# Designing a minibinder against an archaeal Archease domain

The target is an Archease domain-containing protein from Archaea.

Target sequence: MIRYRFMPHTADVRFLAYGDDIAQMLENSMLAMLDTQADIRAIGRDVRAGKLVSKTIEVSESASSERDLLWYILQRVLSELDAISAYGYGVEKIKVTKSGDRFGVSANILYVDEEVKYSRIYVKGVSGYTLEVKKIGGHYRSSVVIDI

Starting binder: REPLFRRRRVLEIDGVRYEVEISVRQRRGRRRVERRDRLEDYRRDPDARFEVRIRSYGRSGVEYRSFFFRAFDGLRHFRRQSPLLRRILDALLR

The predicted pose of the binder on its target:
Amino acid sequence: MIRYRFMPHTADVRFLAYGDDIAQMLENSMLAMLDTQADIRAIGRDVRAGKLVSKTIEVSESASSERDLLWYILQRVLSELDAISAYGYGVEKIKVTKSGDRFGVSANILYVDEEVKYSRIYVKGVSGYTLEVKKIGGHYRSSVVIDI
Amino acid sequence: REPLFRRRRVLEIDGVRYEVEISVRQRRGRRRVERRDRLEDYRRDPDARFEVRIRSYGRSGVEYRSFFFRAFDGLRHFRRQSPLLRRILDALLR
């Protein structure tokens, strides 16, 4: 199963992201957004080659719906990375919980300090109006617009 | 650690109380930056960092969130993402 794909769009970046469960769909949505900001594959290769120092930050969010959880976790990741001037390039240890009407998510974001050679597009934010989560049989798909 | 600018507001929206704050801090590792009287005076400063804090007192308890923005444009975008955020950010930015 593909993790995400970029869709044609006139002014912004739009992606679909997929998962066998909500956690995988959230993880792949985060990766798509990170890949909009920077060449995360090149970053990963250079970390493995010892050319970059990798660090980790834990992120978490909660919401009353899966759609809102997706928006909040994407905004949370942007907020944390902007605060430290970093590019995220990977997601680890993602965990999703549901208790009553509340959904929660936590994950570790692998990151490096920003360097121009990896930069792609400045991300202004995540659109709250066009964001969708669909459940199709036993799997999930997100549709997200990133405003640049 | 003291912010260069801070503004706090208390709002009630649809029966829910919100305590909200915006603050501006200097990017870590930069030399002294002149304090400004107005939030918009930081708009073009590449070393300014913006934080919005939202505490809500709702039926199911107290929720707290903070969001960081590296640029003023991100703040303005954030404002437009829901009617609630528009109300909150209008109170903080105007």
């Amino acid at each position: 199963m593909i993790r995400y794909r970029f869709m044609p769009h006139t002014a912004d970046v739009r992606f679909l992201a997929y998962g066998d469960d909500i956690a995988q769909m959230l993880e792949n949505s985060m990766l798509a957004m990170l890949d909009t900001q920077a060449d995360i594959r090149a970053i990963g290769r250079d970390v493995r080659a010892g050319k970059l120092v990798s660090k980790t930050i834990e992120v978490s969010e909660s919401a009353s719906s899966e759609r809102d959880l997706l928006w909040y976790i994407l905004q949370r990741v942007l907020s944390e990375l902007d605060a430290i001037s970093a590019y995220g390039y990977g997601v680890e240890k993602i965990k999703v919980t549901k208790s009553g009407d509340r959904f929660g998510v936590s994950a570790n974001i692998l990151y490096v300090d920003e360097e121009v050679k990896y930069s792609r597009i400045y991300v202004k934010g995540v659109s709250g109006y066009t964001l969708e989560v669909k459940k199709i049989g036993g799997h999930y798909r997100s549709s997200v617009v990133i405003d640049i | 650690r003291e912010p260069l600018f801070r503004r706090r507001r208390v709002l009630e929206i649809d029966g829910v109380r919100y305590e909200v704050e915006i603050s501006v801090r200097q990017r870590r590792g930069r030399r002294r930056v002149e304090r400004r009287d107005r939030l918009e005076d930081y708009r073009r400063d590449p070393d300014a960092r913006f934080e919005v804090r939202i505490r809500s007192y709702g039926r199911s308890g107290v929720e707290y969130r903070s969001f960081f923005f590296r640029a003023f444009d991100g703040l303005r975008h954030f404002r437009r993402q829901s009617p609630l955020l528009r109300r909150i950010l209008d109170a903080l930015l105007r």

All structures and binding effects here are model predictions, so experiments might show something different.

## The loop and helices facing target Y122 and W71

What happens when the binder takes the changes A71G/S82A/L85I? The candidate ranks far worse than the start, which remains the working design. Binder A71 packs against target Y122, while S82 and L85 only graze target Y129 and W71. Glycine removes a methyl group and may loosen the loop, but no reliable complex emerges to show which change matters.

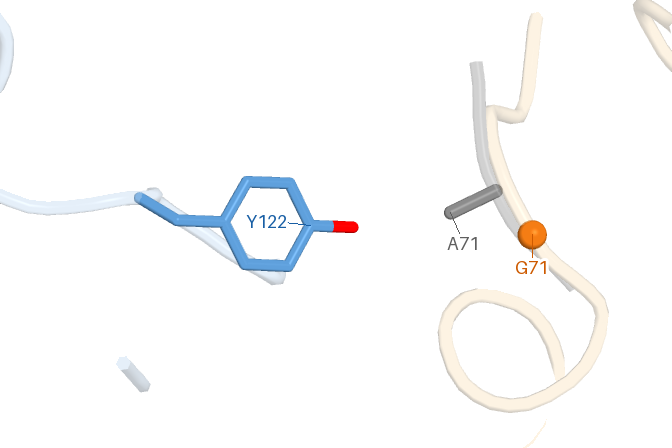
A71G beside target Y122, overlaid on the earlier pose, with the old side chain gray, the new one orange and target residues blue. Only one of the repeated predictions is pictured each time, with dashes for its possible hydrogen bonds; a bond that most other predictions lack is treated as absent in the text.

How does A71R/F78Y fare? It is predicted to bind much worse, with no dependable placement on the target. Binder F78, in the second helix, rests against target W71. Tyrosine keeps the ring but adds a hydroxyl that may lack room or a partner. The larger residue at 71 could also be responsible.

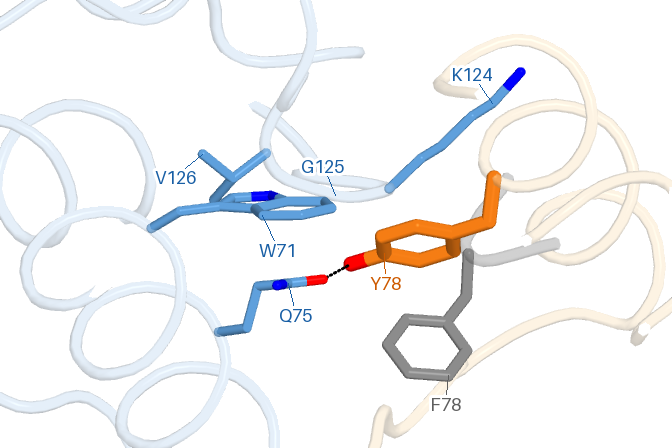
F78Y among target W71, Q75, K124, G125 and V126.

## The binder's strands and the rim of the interface

What about R49F/R65K/F68D/Q81E? This candidate ranks far worse, and its binding mode is uncertain. Binder R65 forms a salt bridge with target E61, hydrogen-bonds to the S62 backbone and lies against Y72. Lysine keeps the charge but lacks arginine's flat, branched tip. Binder F68 covers target S79 and A83, so aspartate there would bring negative charge near target D82. Any of the changes could contribute.

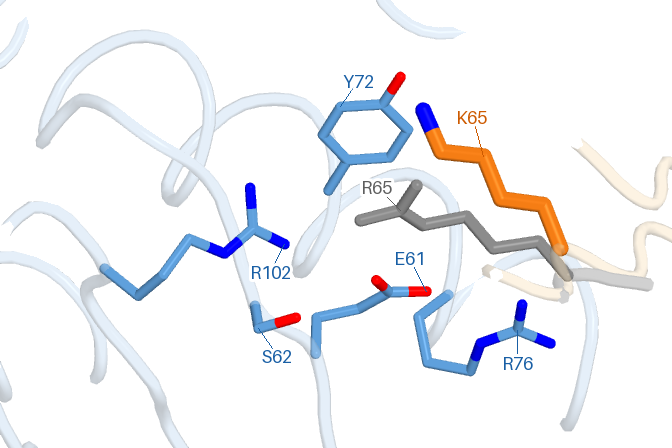
R65K overlaid on the earlier pose, near target E61, S62, Y72, R76 and R102.

Where does F78V/Q81H land? Far below the working design in the ranking, without a convincing complex. Both original binder residues lean on target W71, and Q81 also hydrogen-bonds to the target's G128 backbone. Valine may be too short to reach the tryptophan, and histidine's rigid ring may misplace the hydrogen bond.

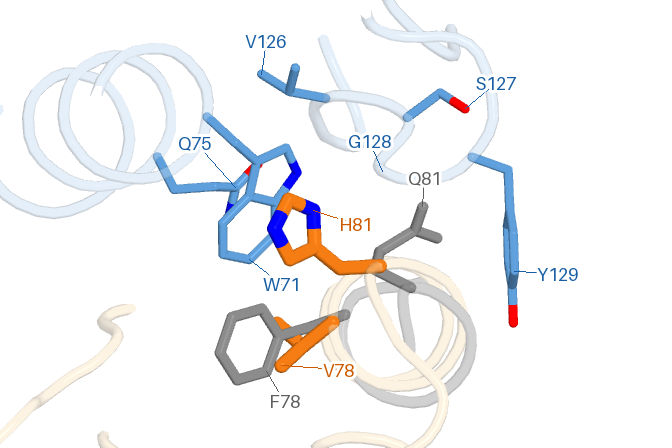
F78V/Q81H overlaid on the earlier pose, near target W71, Q75 and G128.

What does R49W do by itself? Predicted binding becomes much worse, and the binder's position becomes uncertain. R49, on its third strand, only brushes target D82 and S85, so direct contacts explain little. Its positive charge may complement that acidic neighborhood, or a bulky ring may fit poorly.

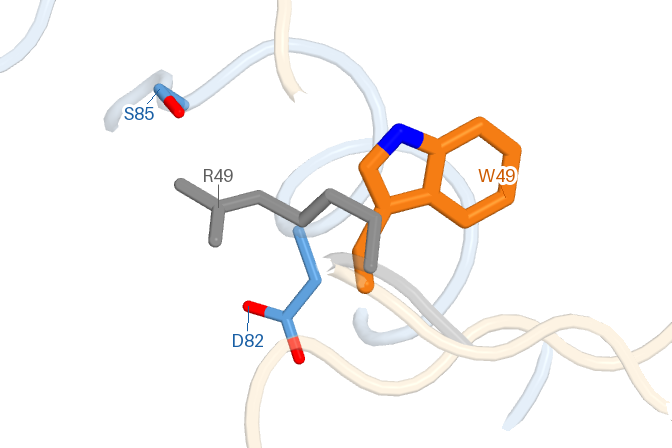
R49W overlaid on the earlier pose, beside target D82 and S85.

And R76V, in the binder's second helix? It ranks better and becomes the working design. Neither residue touches the target steadily. Elsewhere, binder R65 now packs against target E61, and binder D73 gains a hydrogen bond to target Y122. The benefit appears indirect, perhaps a small adjustment in how the binder sits.

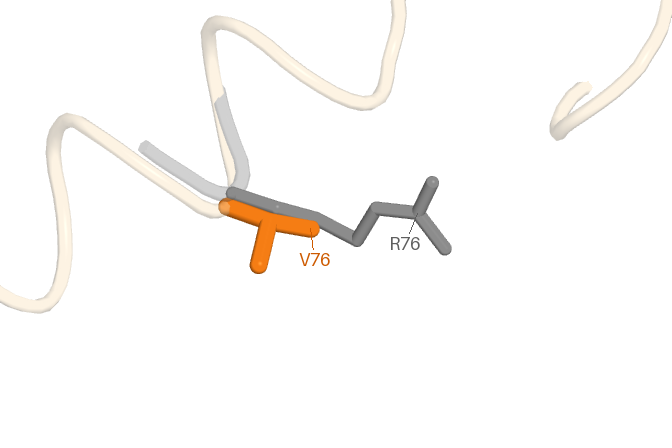
R76V, with no target residue close enough to draw.

What follows from adding R28P/R44D/S60D/A71R? The candidate is predicted to bind better, and all four changes carry forward. The first three lie in binder loops without steady target contact. Binder A71 only grazes target Y122 in the preceding design, whereas R71 packs against it, as arginine often does with aromatic rings. Credit cannot be assigned, but arginine is evidently tolerated here, which casts suspicion on F78Y in the earlier pair.

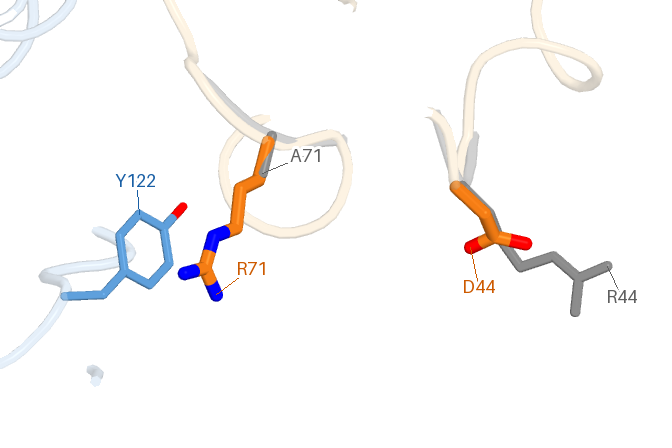
A71R and R44D, with target Y122.

## The fourth strand and the loop after it

How does R65A/F69H/Q81H compare? It ranks far worse, and no trustworthy complex forms. Alanine cannot supply binder R65's salt bridge to target E61 or its packing on Y72. Binder F69 hardly meets target Q75, while Q81H again replaces the glutamine that bonds to target G128. Losing the arginine is a plausible cause, though an unproven one.

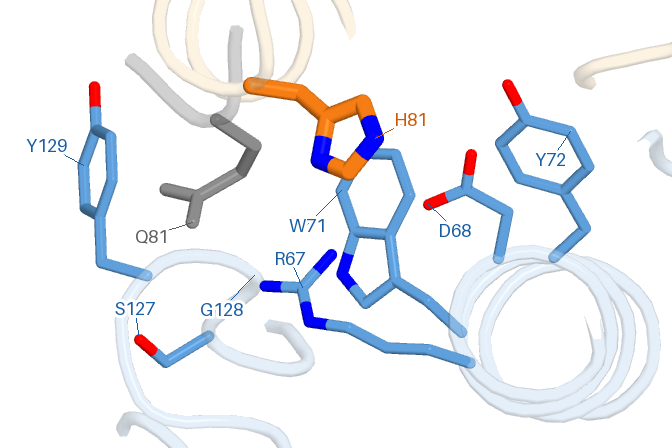
Q81H near target W71, Y72, S127, G128 and Y129.

What becomes of E63I/R70H/D73L/F78Y? Its predicted binding is far worse, with the docking unresolved. Binder E63 pairs with target R102, R70 with target D82 and E114, and D73 hydrogen-bonds to target Y122. Isoleucine and leucine cannot make such bonds, and histidine is shorter than arginine and usually neutral. These losses could matter, but F78Y is also present.

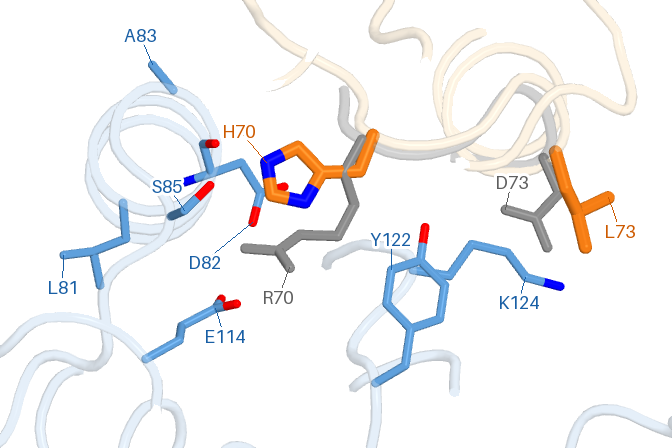
R70H/D73L overlaid on the earlier pose, near target D82, E114, Y122 and K124.

How do the changes F68N/R70K/R71K turn out? The candidate falls far down the ranking and has no reliable pose. The lysines preserve charge, yet may not match the binder arginines in packing on target Y122 or, at 70, in bridging D82 and E114. Asparagine could keep binder F68's backbone hydrogen bond to target S79, but offers little hydrophobic surface for A83.

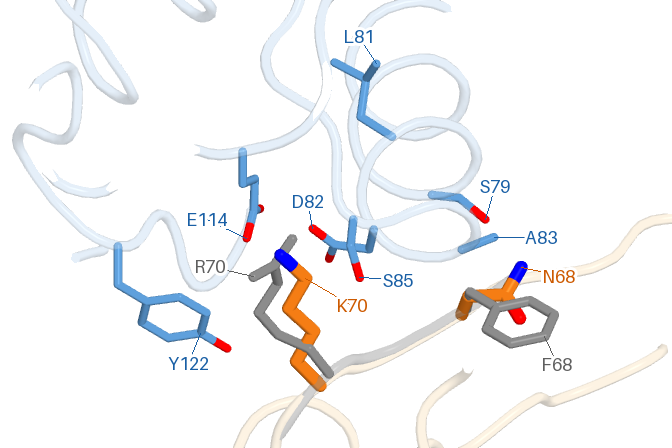
R70K/F68N overlaid on the earlier pose, near target S79, D82, A83, E114 and Y122.

What is the effect of I13V/R25Y/R86L? Predicted binding improves, making this the working design. These positions, in the binder's first two strands and third helix, have no steady target contact before or after. Binder F67 gains packing on target S79, while F78 loses it on target Q75. That exchange does not clearly explain the result.

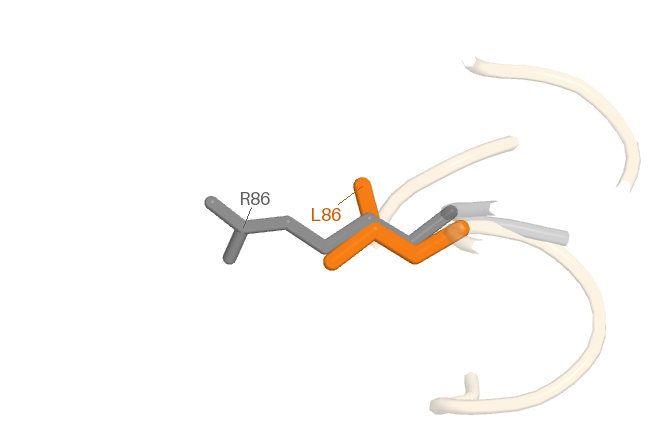
R86L, with no target residue near enough to draw.

How about F67Q/R70W/R71E/R80L? It ranks much worse, and the complex is poorly defined. Binder F67 lies across target Y72, Q75, R76 and S79, where glutamine offers less nonpolar surface. R70W removes salt bridges to target D82 and E114, and R71E adds negative charge nearby, plausibly a poor match. Binder R80 bonds to target Y129 through its backbone, which leucine could in principle preserve.

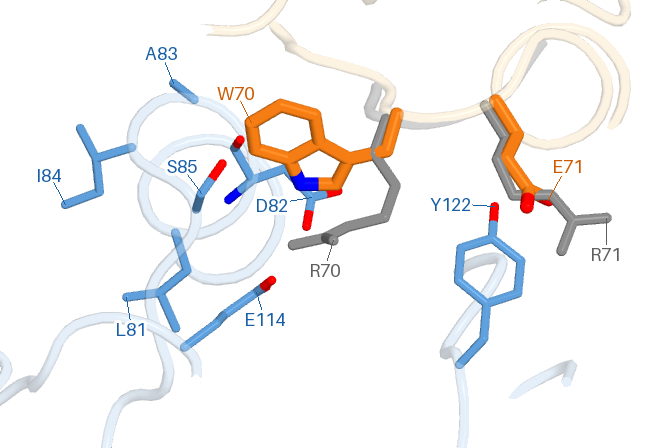
R70W/R71E overlaid on the earlier pose, near target D82, E114 and Y122.

## The helices beside target D147 and W71

What comes of R6E/I22L/V76R/H77S? This candidate is predicted to bind far worse. Only position 77 contacts the target steadily. Serine keeps histidine's hydrogen bond to target D147 and its contact with K124, but loses packing on G125, V126 and D147, suggesting that the ring's bulk matters. Binder D73 also loses its bond to target Y122, consistent with undoing R76V. New packing by binder F78 and Q81, on target Q75 and S127, apparently does not compensate.

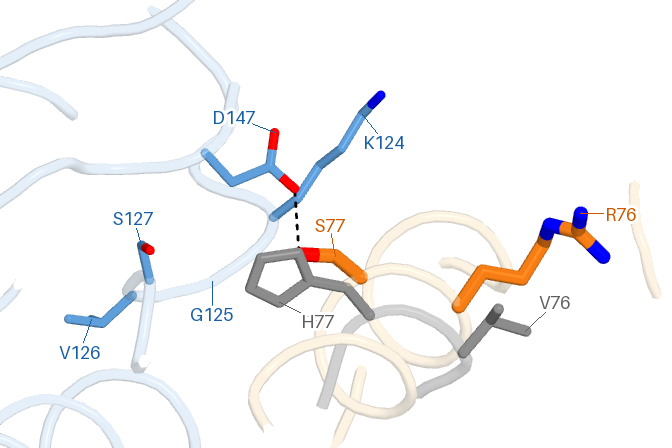
H77S and V76R, with target K124, G125, V126, S127 and D147.

Where does S23R/L85Y stand? It ranks better, and both changes join the working design. Binder L85, in the third helix, by now packs on target W71. Tyrosine keeps that contact and also reaches target Y72, adding packing and a hydrogen bond. Meanwhile, target Q75 trades contact with binder F67 for F78. Position 23 makes no steady target contact, so the tyrosine is the likelier contributor, though it is not tested alone.

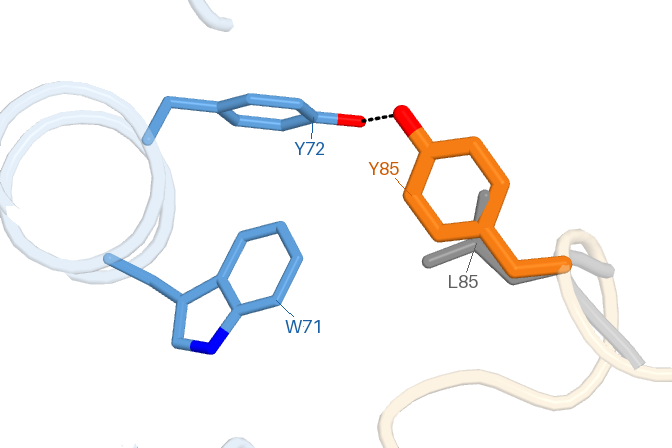
L85Y with target W71 and Y72.

What results from E40D/A48V/F78Y? The prediction is for much worse binding, with no settled pose. Binder positions 40 and 48 lack steady target contacts, whereas F78 packs on target W71 and Q75. F78Y is never isolated, but every candidate carrying it ranks far worse, suggesting that its hydroxyl does not suit this site.

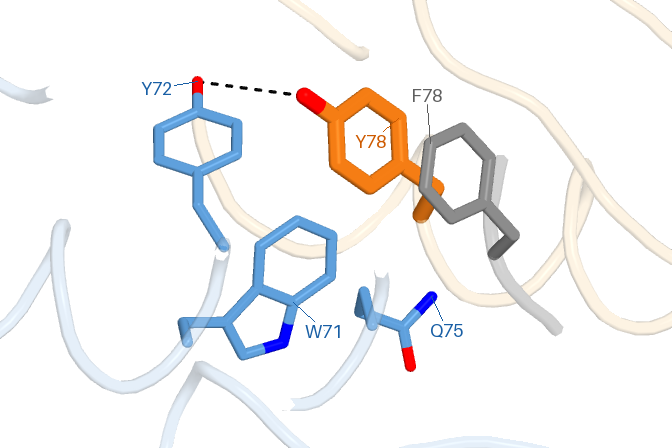
F78Y near target W71, Y72 and Q75.

## What this target wants

The best design carries I13V/S23R/R25Y/R28P/R44D/S60D/A71R/R76V/L85Y/R86L. It ranks far better than the start and has a confidently predicted interface.

Final binder: REPLFRRRRVLEVDGVRYEVEIRVYQRPGRRRVERRDRLEDYRDDPDARFEVRIRSYGRDGVEYRSFFFRRFDGLVHFRRQSPLYLRILDALLR

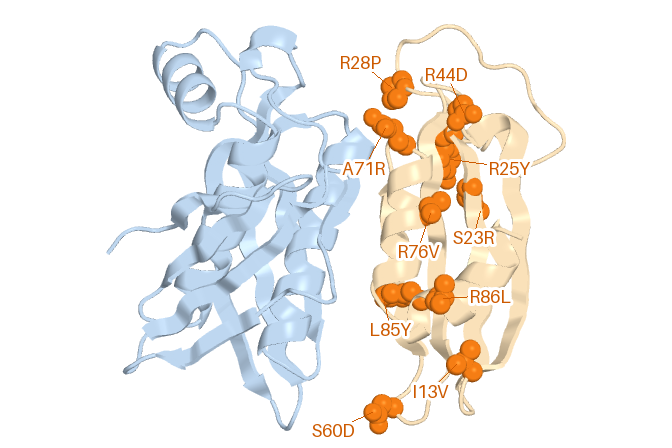
The final complex, with the target pale blue, the binder pale orange and changed side chains as orange spheres.

The predictions favor aromatic packing against the target's helical face: binder F67 on target Y72, F68 on D82 and A83, F78 on W71, and Y85 on both W71 and Y72. Backbone hydrogen bonds from binder positions 66, 68 and 80 accompany this packing.

Around it, they favor matched charges: binder E63 opposite target R102, R65 opposite E61, and R70 between D82 and E114. Binder R71 and D73 engage target Y122, H77 covers target K124 to V126 while bonding to D147, and Q81 reaches the target's G128 backbone. Away from direct contact, valine is preferred to arginine at binder position 76.

The predictions argue against tryptophan at binder position 49. More tentatively, since these changes come in groups, they discourage tyrosine or valine at 78, serine at 77, polar replacements for F67 or F68, and replacing Q81, R65 or R70, even with lysine for those arginines.